# Substitutions in a minibinder against a head-tail connector protein

The target is a head-tail connector protein from Tissierellales.

Target sequence: MINLQETKEWLRVDYDEDDTQIQLLIDTAETYLRDSIDDFDIKLVNDKFKNKAKLVMLVLVTNWYDNREFTELNVDEKVRYTINSLIQQMKHGYYGDINE

Starting binder sequence: SLEALKKAAETDGVALVLYMVALIRKGQLTNAYIRKVINSVDDDQSILIIIGLIQQMNREKNKKIKKRFRKAIQFFIDNSTDRVKEQGEWLL

Predicted complex (target, then binder):
Amino acid sequence: MINLQETKEWLRVDYDEDDTQIQLLIDTAETYLRDSIDDFDIKLVNDKFKNKAKLVMLVLVTNWYDNREFTELNVDEKVRYTINSLIQQMKHGYYGDINE
Amino acid sequence: SLEALKKAAETDGVALVLYMVALIRKGQLTNAYIRKVINSVDDDQSILIIIGLIQQMNREKNKKIKKRFRKAIQFFIDNSTDRVKEQGEWLL
Repeated sequence: MINLQETKEWLRVDYDEDDTQIQLLIDTAETYLRDSIDDFDIKLVNDKFKNKAKLVMLVLVTNWYDNREFTELNVDEKVRYTINSLIQQMKHGYYGDINE
Repeated sequence: SLEALKKAAETDGVALVLYMVALIRKGQLTNAYIRKVINSVDDDQSILIIIGLIQQMNREKNKKIKKRFRKAIQFFIDNSTDRVKEQGEWLL
């Protein structure tokens, strides 16, 4: 899925002190998607699904990482709503071109 | 390097947004490339790209670069499908 190095590039973190925390957020985002989307591992064979899943993870990790500097910050309500809507579409979406 | 990222962007969604961010920061993201991206991804991925670029814009402290993000996001929205336009305008 997404890896530590590309995530650090996206977050513009050029030091190693947060590596364990960032990796935890990556793992959390993946688990969240896998638990939210039916047949997640089967759907990952589809390149369009995989690219969408990777971008959802990147958005979630970015939001959670940015909010770690404040106590319980509101996730941007519009972003949360939009991400949840996209996850529901991915949960129920047809990806019949998985092996094409 | 930027060239390696450009090649990866052809097939990988994270590399694509990383490449777009790098080009925005260098003042080198063209409208032609934005149209190419719009034509290569579906509406859901377009919305995700827009969200990611907004996140990067909001994290950006340099006012000139922030303005480049704003312009790129607006062009992306304006040249997308009606669904993406509506969602993008609401998010922005």

All structures and binding changes described here are computed predictions rather than measurements.

## L48F/Q55T

In binder helix 4, Leu48 contacts target Lys52, Leu55, Val56 and Leu86, while Gln55 hydrogen-bonds to the target's Val59 backbone. Introducing L48F/Q55T is predicted to lower binding sharply. Phe48 loses target Val56 and Leu86, and the shorter Thr55 loses the hydrogen bond; either could be responsible. The starting design remains the template, the best design so far, on which each variant is built.

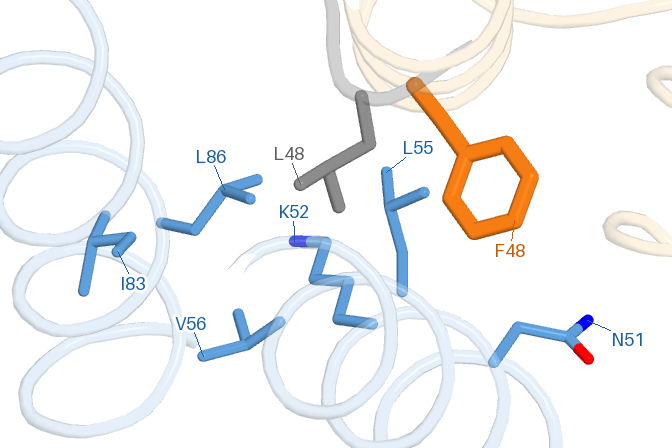
L48F near target Lys52, Leu55, Val56 and Leu86, with the old side chain gray, the new orange and target residues blue. In every panel, a dashed line is a polar contact in that particular model; the text goes by what most predictions agree on, which may be fewer bonds.

## I47Y/R59F

Also in helix 4, Ile47 grazes target Thr82 and Leu86, while Arg59 forms a salt bridge with target Asp66 and hydrogen-bonds to the Leu11 backbone. Predicted affinity for I47Y/R59F is severely compromised. Tyr47 rests on target Leu86, and Phe59 on target Leu11, Arg12 and Thr62. A phenyl ring cannot supply arginine's polar bonds, which plausibly explains the decline.

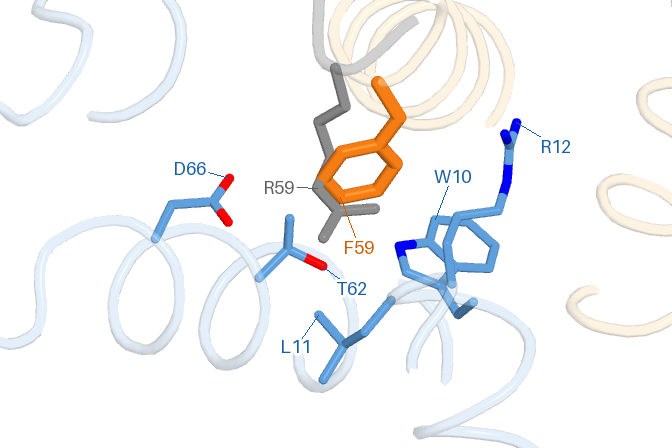
R59F beside target Leu11, Arg12, Thr62 and Asp66.

## V17T/L91F

Val17 in binder helix 2 touches target Trp10 and Leu55; Leu91 in helix 6 meets target Lys78, Val79 and Thr82. The V17T/L91F substitutions greatly compromise modelled affinity. Thr17 loses target Leu55, while Phe91 keeps the same partners and binder Ile51 loses target Val79. A hydroxyl in a nonpolar patch, crowding by the ring, or both may be responsible.

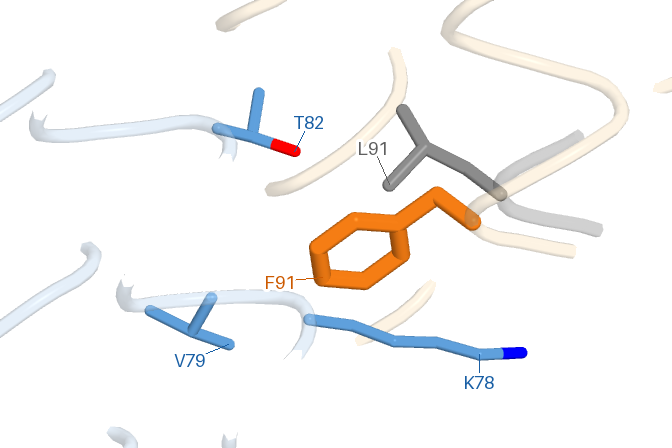
L91F beside target Lys78, Val79 and Thr82.

## V14A/R59Y

Val14 in binder helix 2 contacts target Glu6, Lys54 and Leu58, and Arg59 links target Leu11 and Asp66. Next to the template, V14A/R59Y is expected to bind worse. Ala14 only skims the surface. Tyr59 hydrogen-bonds to target Asp66 but lacks the salt bridge and backbone bond, so both positions may contribute.

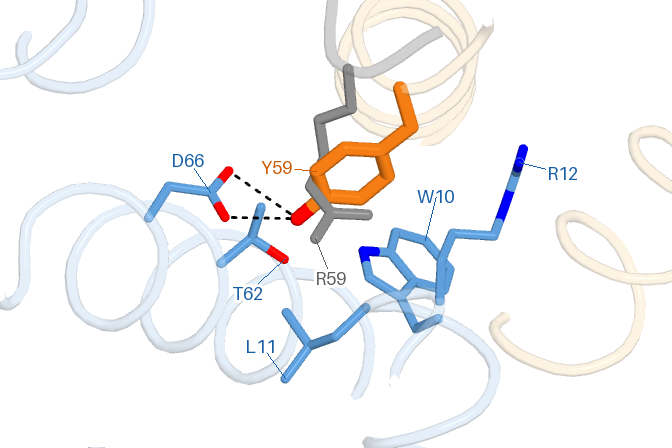
R59Y beside target Leu11, Arg12 and Asp66.

## R25Y/L48Q

Arg25 in binder helix 2 lies near the like-charged target Arg12, and Leu48 occupies its largely hydrophobic patch. Predicted engagement by R25Y/L48Q wanes markedly. Tyr25 hydrogen-bonds to target Arg12, but Gln48 loses target Val56 and Leu86. Phenylalanine lost the same pair, suggesting that leucine's shape matters alongside its hydrophobicity.

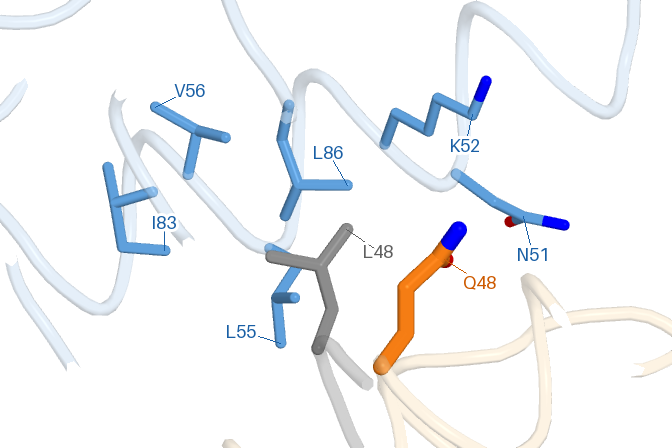
L48Q among target Lys52, Leu55, Val56 and Leu86.

## A8K/I51L

Ala8 in binder helix 1 has no stable target contact; Ile51 in helix 4 touches target Val59, Val79 and Thr82. Introducing A8K/I51L is predicted to raise binding, and this variant becomes the template. Leu51 exchanges target Val79 for Ile83, while Lys8 brushes target Glu6. A better-fitting branch or weak charge attraction could underlie the gain.

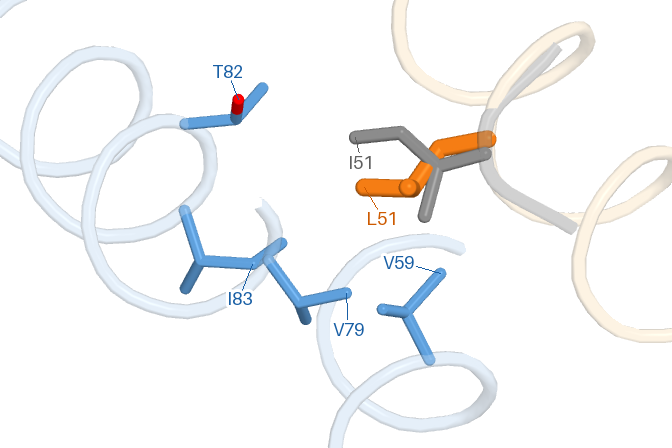
I51L among target Val59, Val79, Thr82 and Ile83.

## Q56W/R59H

Gln56 and Arg59 in binder helix 4 hydrogen-bond to the target backbone at Trp10 and Leu11, respectively. Computed affinity for Q56W/R59H is heavily compromised. Trp56 lies against target Trp10 and Arg12, and His59 hydrogen-bonds to target Asp66. These contacts apparently cannot replace the lost backbone bonds and salt bridge.

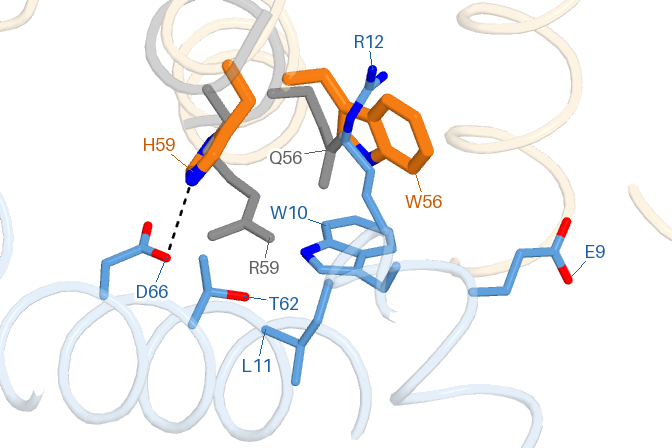
Q56W/R59H beside target Trp10, Leu11, Arg12 and Asp66.

## G13A/Q45S

The backbone of Gly13 in binder helix 2 hydrogen-bonds to target Asn51, and Gln45 in helix 4 touches target Leu55. The G13A/Q45S substitutions boost predicted affinity and are carried forward. Ala13 keeps the bond and nestles against target Asn51 and Leu55, while Ser45 makes little contact. The backbone of binder Thr11 also gains a bond to target Asn51. The added methyl may fill space and steady the helix, though its effect is not isolated.

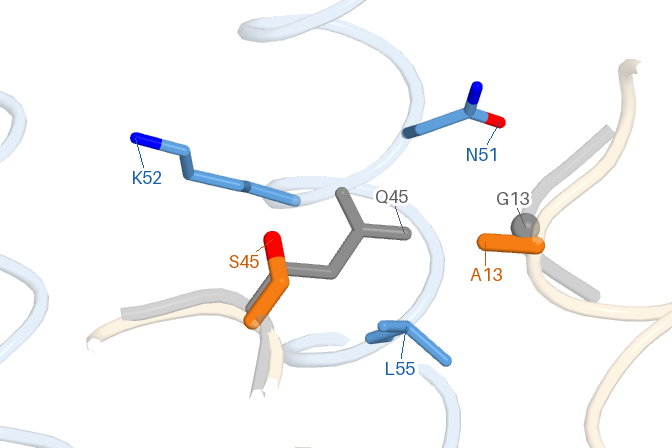
G13A/Q45S beside target Asn51, Lys52 and Leu55.

## G52L/F69Y

Gly52 in binder helix 4 scarcely reaches target Trp10 and Val59, and Phe69 in helix 5 has no lasting target contact. Next to the template, G52L/F69Y is predicted to bind better, and it becomes the new template. Leu52 contacts target Trp10, Leu55, Leu58 and Val59, while Tyr69 stays off the interface. Filling a hydrophobic gap is the likelier explanation, although the substitutions are not tested separately.

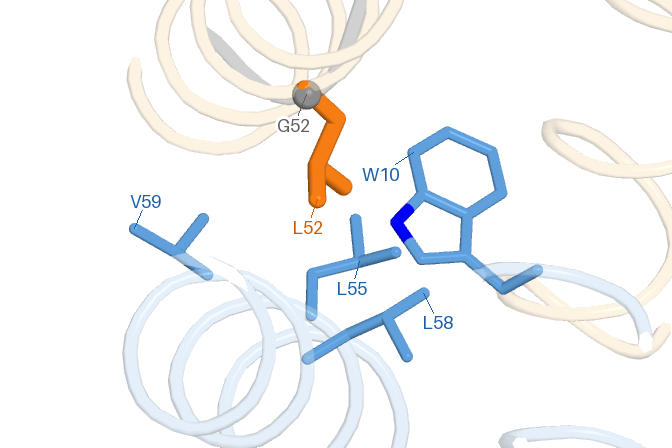
G52L among target Trp10, Leu55, Leu58 and Val59.

## L48R/L51A

Binder Leu48 now contacts target Leu55, Val56 and Leu86, and binder Leu51 contacts target Val59 and Thr82. Modelled engagement by L48R/L51A falls steeply. The variant cannot be placed reliably, so its contacts are unknown. Putting a charge in a hydrophobic patch while shrinking its neighbour probably disrupts the interface core.

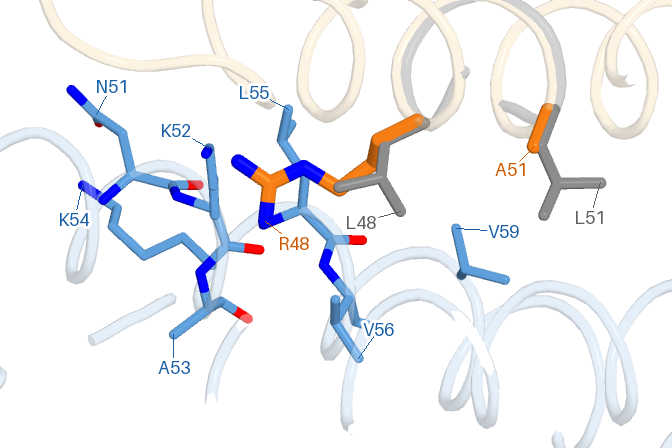
L48R/L51A overlaid on the template's pose, near target Lys52, Leu55, Val56 and Val59.

## D12L/Q55L

Asp12, in a binder loop, forms a salt bridge with target Lys54 near the like-charged Glu6; binder Gln55 bonds to the target's Val59 backbone. Introducing D12L/Q55L is expected to lower binding. Binder Leu55 still touches target Val59 and Thr62, without the hydrogen bond. Leu12 disengages, and binder Thr11 and Ala13 lose their bonds to target Asn51, suggesting a disturbed loop.

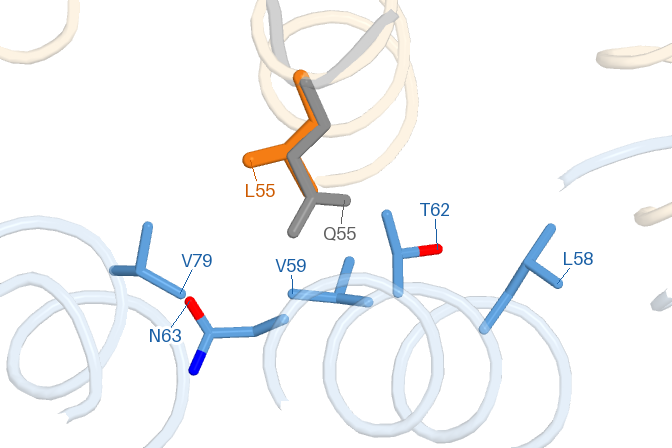
Q55L beside target Val59, Thr62 and Asn63.

## Q56H/L91Y

Binder Gln56 bonds to the target's Trp10 backbone, while binder Leu91 now only grazes target Lys78 and Thr82. Predicted affinity for Q56H/L91Y is compromised. His56 keeps the bond and Tyr91 adds one to target Thr82, so these contacts do not explain the result. Binder Val17 and Leu52 both lose target Leu55, possibly because the rings shift the interface.

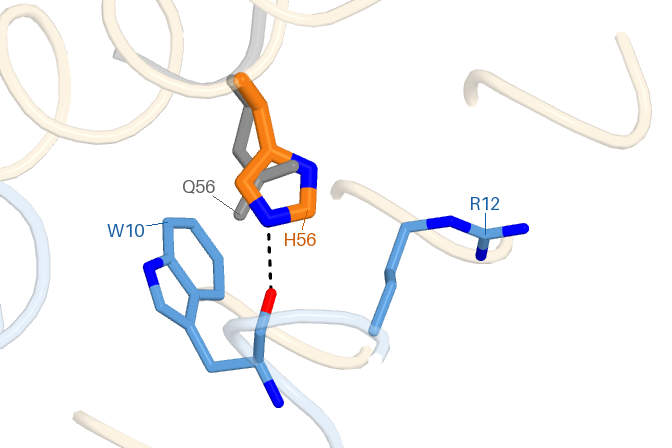
Q56H beside target Trp10 and Arg12.

## D12E/V14F

Binder Asp12 pairs with target Lys54, and binder Val14 touches target Glu6 and Lys54. The D12E/V14F substitutions spare predicted affinity, and the template is retained. Glu12 loses the salt bridge, whereas Phe14 spreads across target Ile2, Glu6, Trp10 and Leu58. The broader packing may offset the lost charge pair.

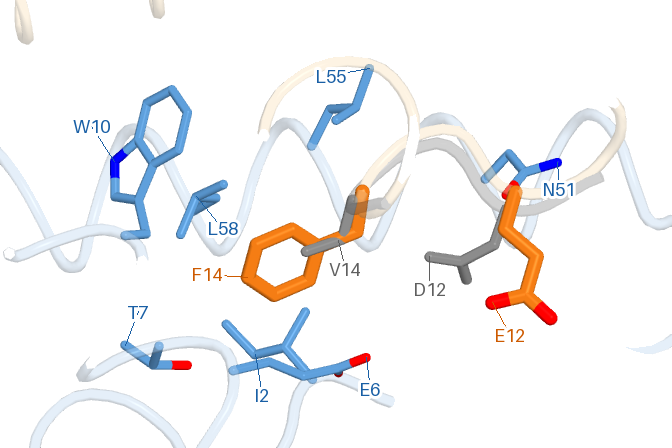
D12E/V14F near target Ile2, Glu6, Trp10, Asn51 and Leu58.

## I47M/Q55L

Binder Ile47 lightly contacts target Thr82 and Leu86, and binder Gln55 meets target Val59 and Thr62. I47M/Q55L is modelled to bind about as well as the template, which stays. Met47 makes no steady contact, and binder Leu55 keeps the packing without the backbone bond. That bond therefore seems dispensable, pointing to D12L as the likelier liability in D12L/Q55L.

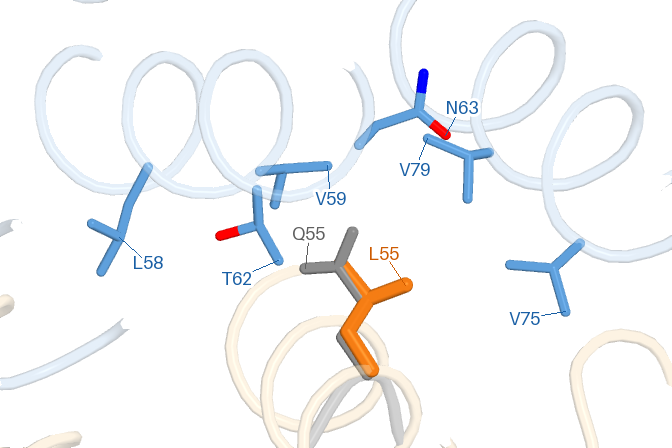
Q55L near target Val59, Thr62, Val75 and Val79.

## D44A/L48R

Asp44 in binder helix 4 forms a salt bridge with target Lys52, one turn from binder Leu48 and its hydrophobic contacts. Predicted engagement by D44A/L48R wanes drastically. Ala44 loses the bridge. Arg48 retains leucine's partners but brings positive charge close to target Lys52, a repulsion that removing the aspartate probably aggravates.

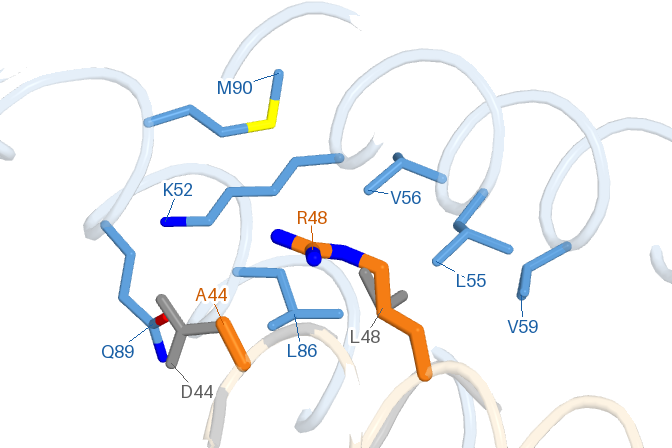
D44A/L48R among target Lys52, Leu55, Val56 and Leu86.

## Q56F/R59H

Binder Gln56 and Arg59 hold the target backbone at Trp10 and Leu11. Introducing Q56F/R59H is predicted to lower binding greatly. Phe56 touches target Trp10 and His59 hydrogen-bonds to target Asp66, but both backbone bonds and the salt bridge disappear. As with Q56W/R59H, ring packing seems a poor exchange for them.

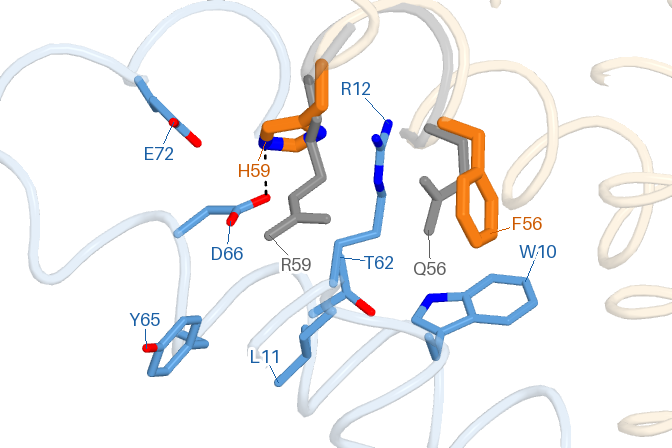
Q56F/R59H beside target Trp10, Leu11 and Asp66.

## The final design and what the target favors

The best design carries A8K/G13A/Q45S/I51L/G52L/F69Y. Its interface is modelled with confidence, and it is predicted to bind far better than the starting design.

Final sequence: SLEALKKKAETDAVALVLYMVALIRKGQLTNAYIRKVINSVDDDSSILIILLLIQQMNREKNKKIKKRYRKAIQFFIDNSTDRVKEQGEWLL

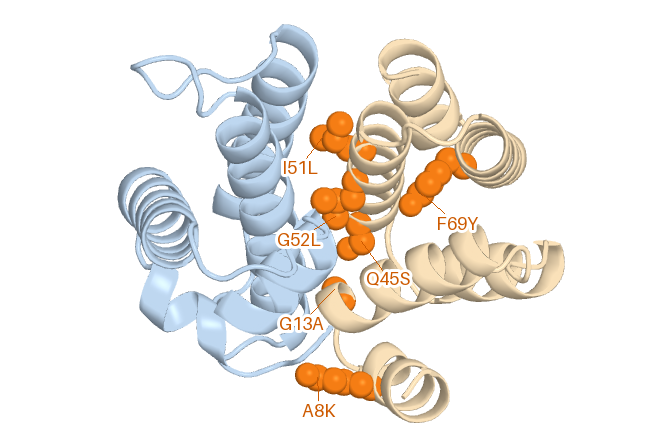
The final complex, with the target pale blue, the binder pale orange and substituted side chains as orange spheres.

The predictions favor an aliphatic core on binder helix 4, with leucines at 48, 51 and 52 covering target Trp10, Leu55, Val56, Leu58, Val59, Thr82 and Leu86. Binder Ala13 and Val17 extend this surface with small nonpolar side chains. Around the core, they favor polar partners: binder Arg59 for target Asp66 and the Leu11 backbone, binder Gln56 for the target's Trp10 backbone, and binder Asp12 and Asp44 for target Lys54 and Lys52. Binder positions 14, 47 and 55 appear to tolerate some hydrophobic alternatives.

The predictions disfavor aromatic, polar or charged replacements at binder position 48, rings at 56, 59 and possibly 91, and nonpolar replacements for the two aspartates. Because every variant changes two residues, each of these preferences remains an inference.